# Side-chain chemistry of a minibinder against ribosome-binding factor A

A surface that mixes nonpolar and charged side chains poses a chemical problem: a binder must cover the former without stranding the latter away from water. Ribosome-binding factor A from *Cupriavidus taiwanensis* presents such a surface to a 68-residue minibinder.

Target sequence: MAKKGNISSRNLRISDQIQKDLAEMIQRELRDPRLGLVTLQSVTLTPDYAHAKVYFTVLGADAAETEAILNEKAGYLHSLLFKRLHIHTVPTLHFHHDTSVEHAIEMSRLINEANATRSKDED

Starting binder: SNMYMEGNVEIGGREYSIMMEYKDREAEVDLYDYKTDELLKEFTAKIKSKSDLEEEIFKEIIKIIEKQ

In silico complex, binder last:
Amino acid sequence: MAKKGNISSRNLRISDQIQKDLAEMIQRELRDPRLGLVTLQSVTLTPDYAHAKVYFTVLGADAAETEAILNEKAGYLHSLLFKRLHIHTVPTLHFHHDTSVEHAIEMSRLINEANATRSKDED
Amino acid sequence: SNMYMEGNVEIGGREYSIMMEYKDREAEVDLYDYKTDELLKEFTAKIKSKSDLEEEIFKEIIKIIEKQ
């Protein structure tokens, strides 16, 4: 039970639910062709539930541009969360590219290699 | 902690939509046709490391697509 900060089990459950709902909403509701394949790494919800930091990585698109697009759409995504979660206060959303994840670059390489292999004459 | 991957990717001239949830060392993946939203395949995979997650999932997706 020792802990870095006293994040409640309710906070953690709501944070996980937000992360799951955002993934679905970004895929189904926010069909922006500039977005690549977005992986939501974590959601950190403030103790007062007012703000959510959403850490992500992206393949197949520019990370800085993706971050800008997601933050531009944050108000829209917030309104969708309000409809889904049925909670009294829905946190504002703040998207941050997780620069500590280097394997995301490897995944982009794998996608490009798969596409390049398909076009080779050695089929 | 849980990880969620979503988005679209073009492989072999066809666009796919991907939804993945990673929990308890297990990834659950749904693969859709991007234009029609038809579910093409569902699978699970045991993945011990989060750092291998994205690579392993994409390798499996490529196998599935190439079998079709």
């Amino acid at each position: 039970m020792a802990k870095k900060g006293n994040i409640s089990s309710r906070n953690l459950r709501i944070s996980d639910q937000i992360q799951k709902d955002l993934a679905e909403m970004i895929q189904r509701e926010l069909r922006d062709p500039r977005l690549g394949l977005v992986t939501l790494q974590s959601v950190t919800l403030t103790p007062d539930y007012a703000h959510a930091k959403v850490y992500f990585t992206v393949l197949g698109a520019d990370a800085a541009e993706t971050e800008a697009i997601l933050n531009e759409k944050a108000g829209y995504l917030h309104s969708l969360l309000f409809k889904r979660l049925h909670i009294h206060t829905v946190p504002t959303l703040h998207f941050h590219h997780d620069t500590s994840v280097e394997h995301a670059i490897e995944m982009s390489r794998l996608i490009n290699e798969a596409n390049a292999t398909r076009s080779k004459d050695e089929d | 902690s849980n990880m969620y991957m979503e988005g679209n990717v073009e492989i072999g001239g066809r666009e796919y939509s991907i939804m993945m949830e990673y929990k308890d060392r297990e990834a659950e993946v749904d693969l859709y046709d991007y234009k029609t939203d038809e579910l093409l395949k569902e699978f699970t995979a045991k993945i011990k490391s989060k750092s291998d997650l994205e690579e392993e999932i994409f390798k499996e997706i490529i196998k599935i697509i190439e079998k079709q």

All structures and binding outcomes here are computed, and none has been measured. Each round mutates the working design, the best binder so far. The starting binder has no reliably predicted position on the target.

## Round 1: Glu6→Met and Met19→Leu

Relative to the starting binder, Glu6→Met and Met19→Leu greatly raise predicted affinity. Met6, on the binder's first strand, lies against target Ala23, Ile26, Gln27, Val38 and Leu40, and its backbone hydrogen-bonds to that of Val38. Leu19, on the second strand, meets target Ala23. Replacing a carboxylate with a flexible, nonpolar chain plausibly suits this largely hydrophobic patch, although neither mutation is tested alone. Both are carried forward.

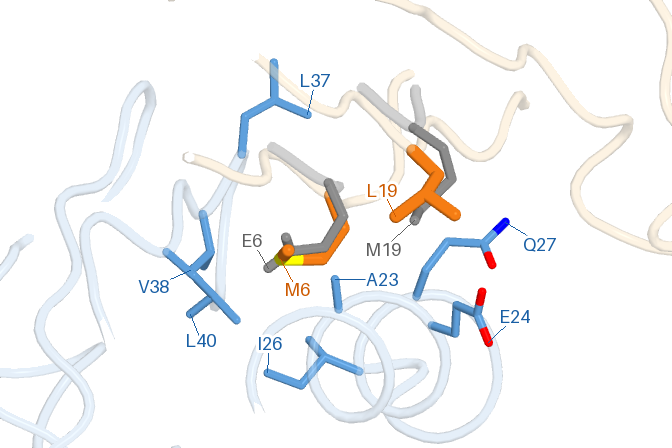
Glu6→Met and Met19→Leu, with old side chains gray, new ones orange and target residues, including Ala23, Ile26 and Val38, blue. Dashes in these pictures mark polar contacts in a single prediction; the discussion ignores those that don't recur across predictions.

## Round 2: Phe58→Tyr

Phe58→Tyr leaves predicted affinity about the same. On the binder's helix, phenylalanine touches target Leu37, whereas tyrosine meets Leu110, Ile111 and Ala114. One nonpolar contact surface appears to substitute for another, and Phe58 stays.

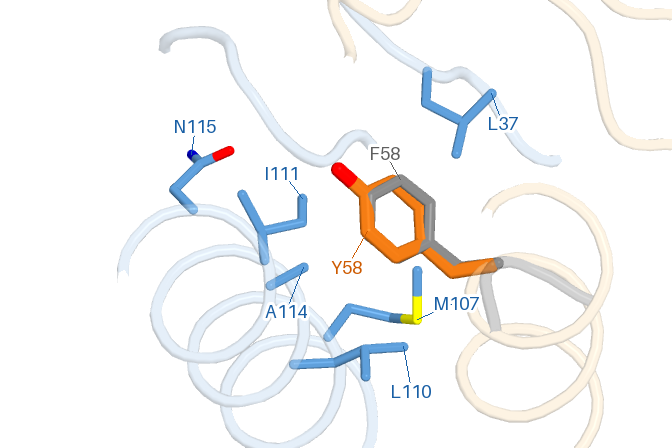
Phe58→Tyr, with the old binder overlaid on the new pose, near target Leu37, Leu110, Ile111 and Ala114.

## Round 3: Asp37→Glu and Ile47→Val

When Asp37→Glu and Ile47→Val enter the working design, predicted binding weakens. The longer acid at binder loop position 37 forms a salt bridge with target Arg28 instead of Arg31, while position 47 has no persistent target contact in either form. The switch of partner or a change within the binder could be responsible. Neither mutation is kept.

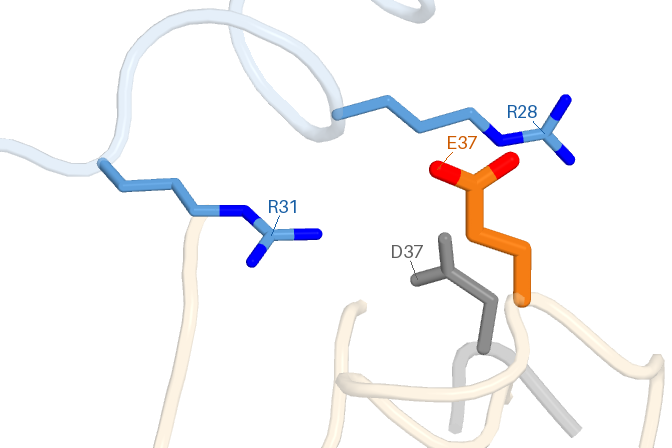
Asp37→Glu with target Arg28 and Arg31.

## Round 4: Met6→Tyr and Asp37→Tyr

Following Met6→Tyr and Asp37→Tyr, the modelled complex is far less stable. The binder can no longer be placed reliably, and the pair is dropped. A rigid ring may fit poorly where Met6 lay, and tyrosine cannot reproduce the salt bridge to target Arg31, but these effects are not separated.

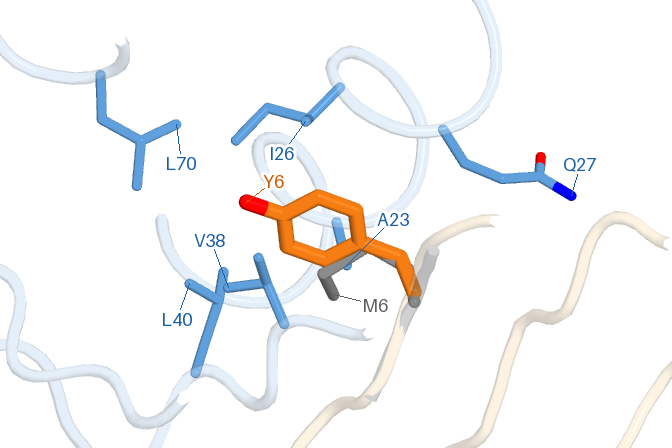
Overlay for Met6→Tyr, with target Ala23, Ile26, Val38 and Leu40.

## Round 5: Tyr34→Phe

The binder is changed by Tyr34→Phe, and predicted binding is probably impaired. Tyr34, in a loop, rests against target Arg31 and hydrogen-bonds to it through the binder backbone; phenylalanine keeps no lasting contact. The hydroxyl may therefore help indirectly, by positioning the loop. Tyr34 stays.

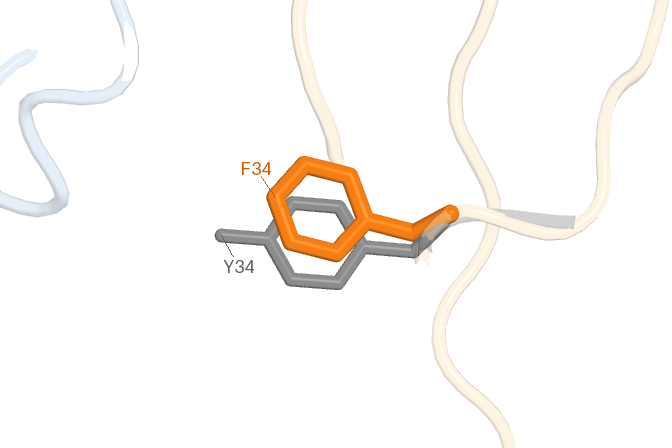
Overlay for Tyr34→Phe, with no target residue close enough to draw.

## Round 6: Met6→Val

Compared with the working design, Met6→Val holds predicted affinity near baseline. Valine retains target Ile26, Gln27 and the backbone bond to Val38, but no longer reaches Ala23 or Leu40. Its strand preference, or new contacts from binder Asn8 to target Pro33 and Gly36, may compensate. Met6 is retained.

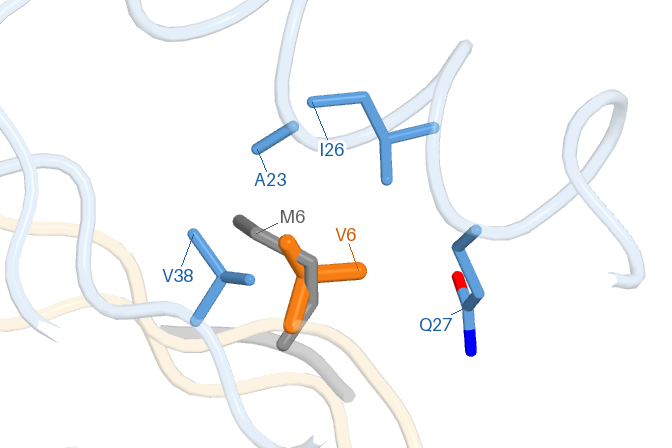
Overlay for Met6→Val, with target Ala23, Ile26, Gln27 and Val38.

## Round 7: Tyr4→Thr and Glu54→Ile

Together, Tyr4→Thr and Glu54→Ile lower predicted affinity. Thr4 preserves the backbone bond to target Leu40 but loses tyrosine's contacts with Gln19, Lys20 and Ala23. Ile54 still touches target Leu59 but gives up hydrogen bonds to Thr39 and Thr57, and the binder shifts. Either loss could matter, and both mutations are discarded.

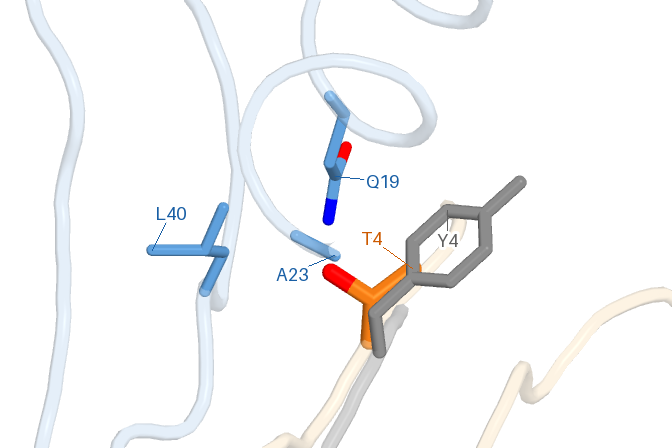
Overlay for Tyr4→Thr, with target Gln19, Ala23 and Leu40.

## Round 8: Gly7→Glu and Leu19→Ile

When Gly7→Glu and Leu19→Ile are introduced, predicted binding is greatly weakened. No dependable arrangement emerges, and neither is kept. Binder Gly7 only grazes target Gly36 and Leu37, so a charged side chain may lack room there; branching at binder position 19 could also disturb its contact with target Ala23.

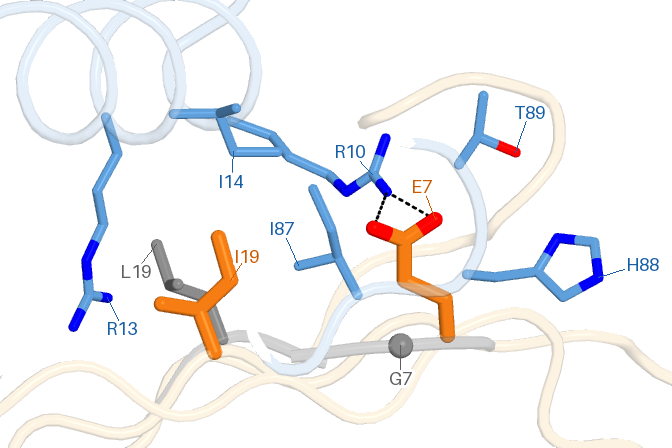
Overlay for Gly7→Glu and Leu19→Ile, with target Arg10, Arg13, Ile14 and His88.

## Round 9: Gly7→Leu and Tyr32→Gln

After Gly7→Leu and Tyr32→Gln, the computed complex is much less stable. Its geometry becomes uncertain, and the pair is rejected. Added bulk at binder position 7 and removal of the ring that lay against target Gln27 are both possible causes.

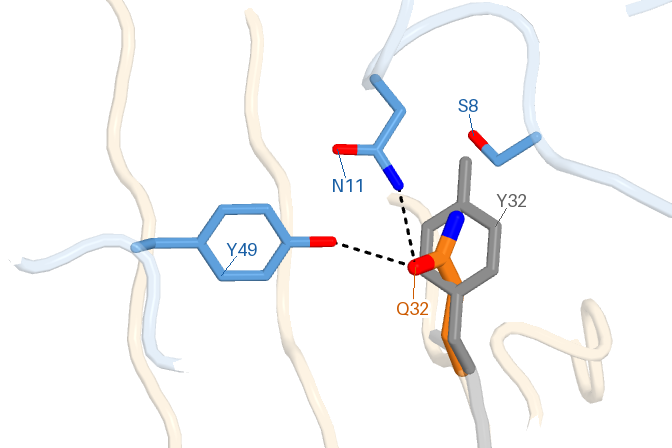
Overlay for Tyr32→Gln, with target Ser8, Asn11 and Tyr49.

## Round 10: Met3→Asn and Met5→Gln

The binder receives Met3→Asn and Met5→Gln, and a large predicted impairment follows. Met3 previously lay against target Gln41, and Met5 against target Leu37 and Thr39; the variant has no well-defined placement. Amides cost more to remove from water, which may make them poor substitutes. Both methionines stay.

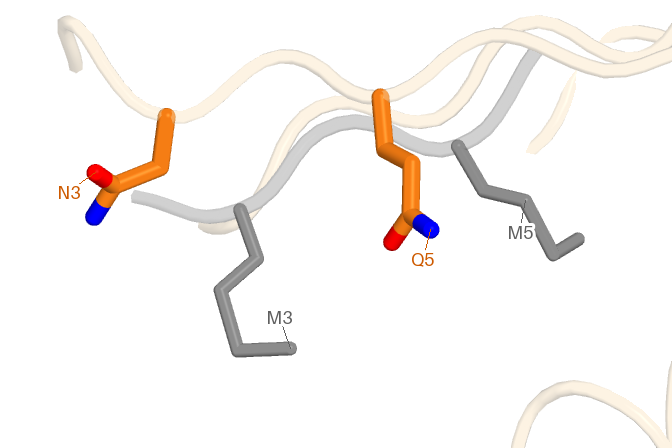
Overlay for Met3→Asn and Met5→Gln, with no target residue near enough to draw.

## Round 11: Gly7→Ile

Against the working design, Gly7→Ile sharply lowers predicted affinity. This mutation alone abolishes reliable docking, so glycine stays. The binder's close approach to target Gly36 and Leu37 may leave no space for a large side chain, an inference that also fits rounds 8 and 9.

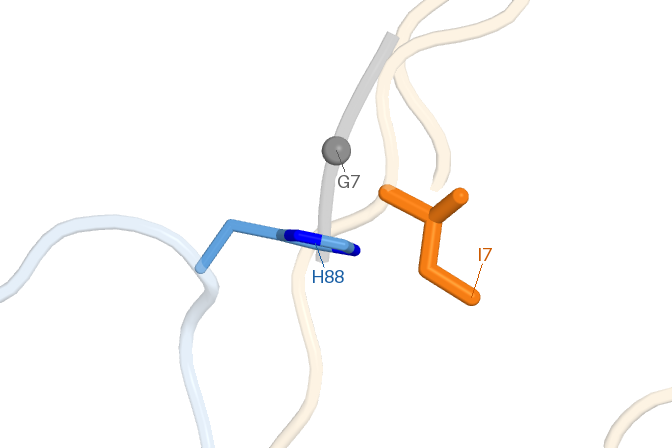
Overlay for Gly7→Ile, with target His88.

## Round 12: Ile18→Tyr

Ile18→Tyr lowers this binder's predicted affinity. Either residue, on the second strand, only brushes target Gln27 and Leu37. Elsewhere, binder Ile11 gains target Ile111, Ala114 and Arg118, while binder Glu54 leaves target Leu59. These contacts do not clearly explain the decline. Ile18 stays.

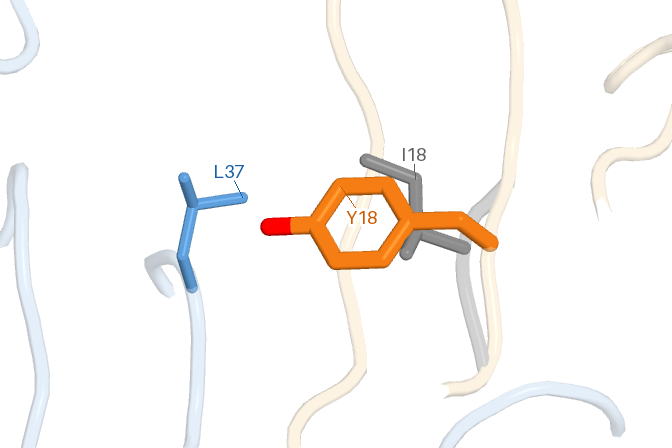
Overlay for Ile18→Tyr, with target Leu37.

## Round 13: Met5→Phe and Asp37→Lys

With Met5→Phe and Asp37→Lys introduced, predicted binding is far weaker. The model finds no trustworthy placement, and both are dropped. Lysine would bring like charge toward target Arg31, while phenylalanine may crowd target Leu37 and Thr39; either could account for the result.

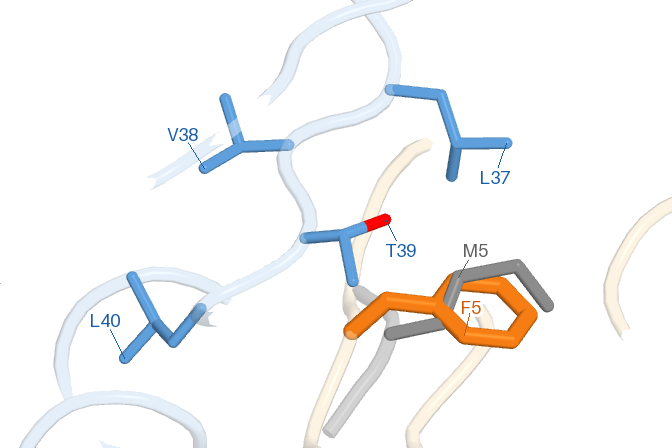
Overlay for Met5→Phe, with target Leu37, Val38, Thr39 and Leu40.

## Round 14: Ser1→Tyr and Gly7→Met

Following Ser1→Tyr and Gly7→Met, the complex is predicted to be far less stable. The binder's position is unresolved, and neither is kept. Ser1 had only marginal contact with target Gln41. Bulk at binder position 7 is the likelier cause given round 11, although tyrosine may contribute.

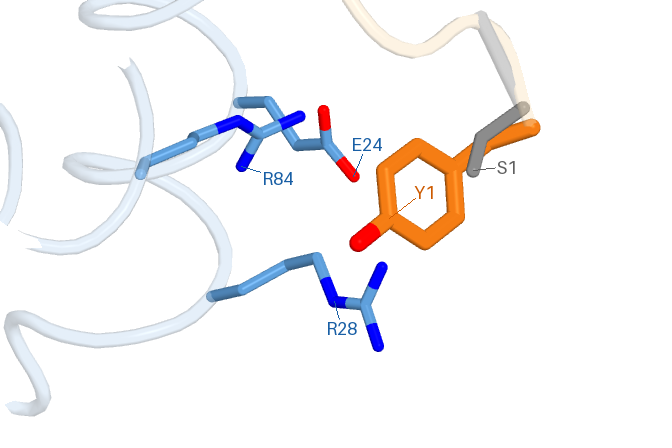
Overlay for Ser1→Tyr, with target Glu24, Arg28 and Arg84.

## Round 15: Asp30→Asn and Lys50→Ala

The binder is changed by Asp30→Asn and Lys50→Ala, and predicted binding is greatly enhanced. Neither position 30, on the third strand, nor position 50, in a loop, consistently touches the target before or after, so direct contacts do not explain the gain. Removing these charges might favor the binder's bound conformation. Both join the working design.

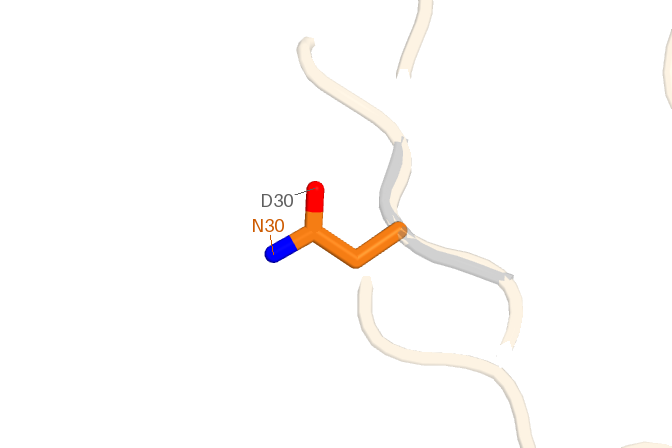
Overlay for Asp30→Asn, with no target residue within drawing range.

## Round 16: Ser1→Asn

With the updated working design as baseline, Ser1→Asn leaves predicted affinity level. Serine skims target Gln41 and Ser42, whereas asparagine hydrogen-bonds to the Gln41 backbone. At a chain end, such a bond may merely replace one to water. Ser1 stays.

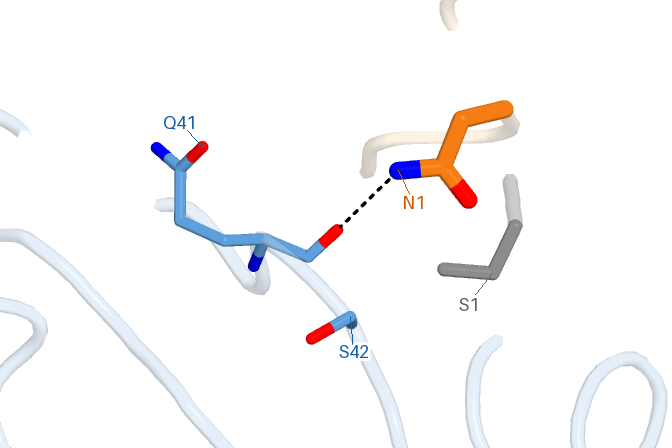
Ser1→Asn with target Gln41 and Ser42.

## Round 17: Leu19→Tyr and Tyr32→Asp

Leu19→Tyr and Tyr32→Asp greatly lower predicted affinity. Both original residues touch target Gln27, and Leu19 also meets target Ala23; the variant cannot be docked with confidence. Crowding at position 19 or an acid replacing the ring at 32 may spoil the fit against the target helix. Neither is adopted.

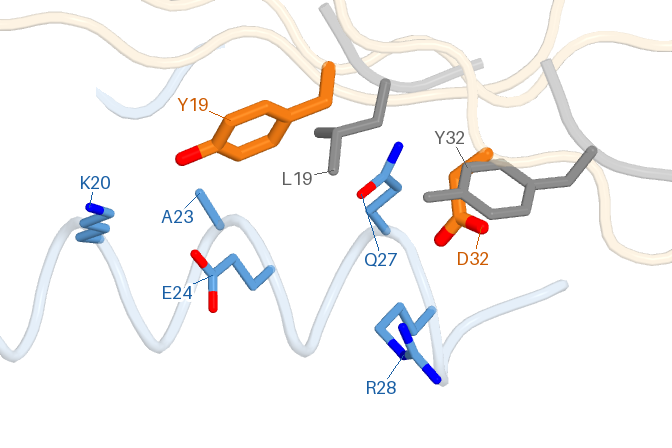
Overlay for Leu19→Tyr and Tyr32→Asp, with target Ala23, Glu24 and Gln27.

## Round 18: Phe58→Leu

When Phe58→Leu is introduced, predicted binding is essentially unchanged. Phe58 now touches target Leu37, Met107 and Ile111, and leucine keeps Met107 and Ile111. Together with round 2, this suggests tolerance for different sizeable hydrophobic side chains. Phe58 remains.

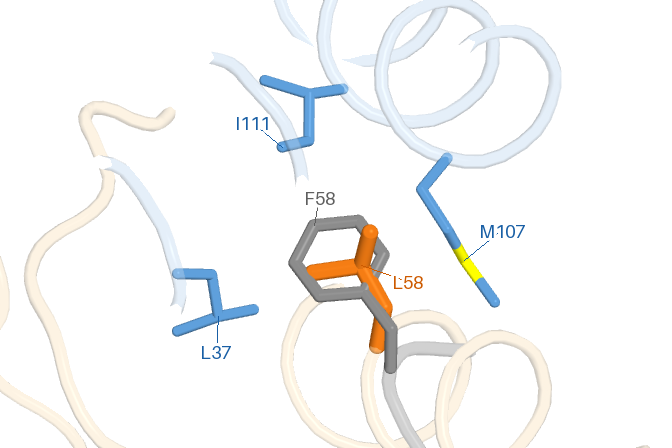
Phe58→Leu with target Leu37, Met107 and Ile111.

## Round 19: Glu54→Pro

Following Glu54→Pro, the modelled complex is more stable. Proline gives up hydrogen bonds to target Thr39, Thr57 and His103 but still rests on Thr39, while binder Glu55 takes over the contact with target Leu59. Proline may stiffen the start of the binder's helix or avoid the cost of partly burying a charge. The mutation is kept.

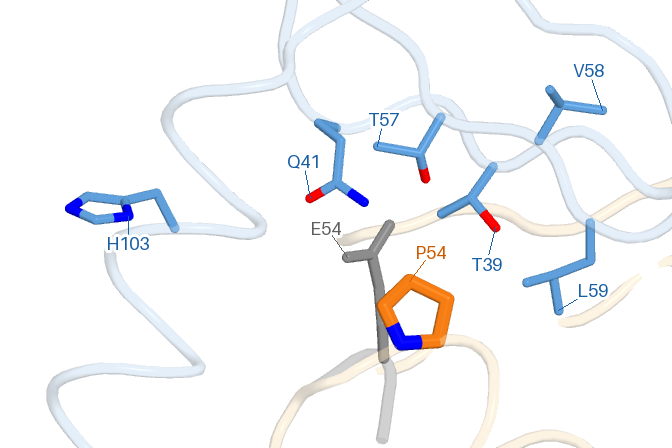
Glu54→Pro with target Thr39, Thr57, Leu59 and His103.

## The resulting design

The best design carries Glu6→Met, Met19→Leu, Asp30→Asn, Lys50→Ala and Glu54→Pro. It has a confidently modelled interface and is predicted to bind far better than the starting binder.

Final binder: SNMYMMGNVEIGGREYSILMEYKDREAEVNLYDYKTDELLKEFTAKIKSASDLPEEIFKEIIKIIEKQ

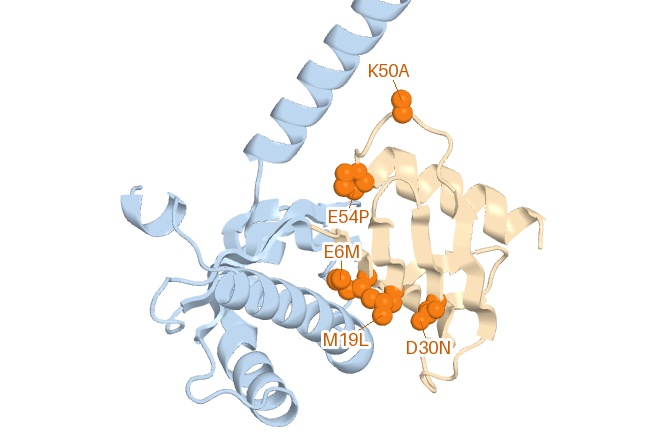
The final complex, with the target pale blue, the binder pale orange and side chains that differ from the start as orange spheres.

## What this target wants from a binder

The predictions favor a first strand whose backbone pairs with target Leu40 and Val38 through binder positions 4 and 6. Tyr4 covers target Gln19, Lys20 and Ala23, and position 6 suits a nonpolar chain, with methionine and valine comparable. Binder Met3 and Met5 cover the target strand, and position 7 is best left as glycine.

Around this strand, the favored design sets aliphatic Leu19 and aromatic Tyr32 against the target helix near Gln27, pairs Asp37 with target Arg31, and probably benefits from Tyr34. In the binder's helix, position 54 prefers proline to glutamate, and 58 accepts phenylalanine, tyrosine or leucine. Binder Asn30 and Ala50 are favored as a pair despite lacking steady target contacts.

The predictions argue most directly against bulk at binder position 7 and tyrosine at 18. Paired mutations also caution against amides at 3 and 5, new rings at 5, 6 or 19, removing the rings at 4 or 32, and replacing Asp37.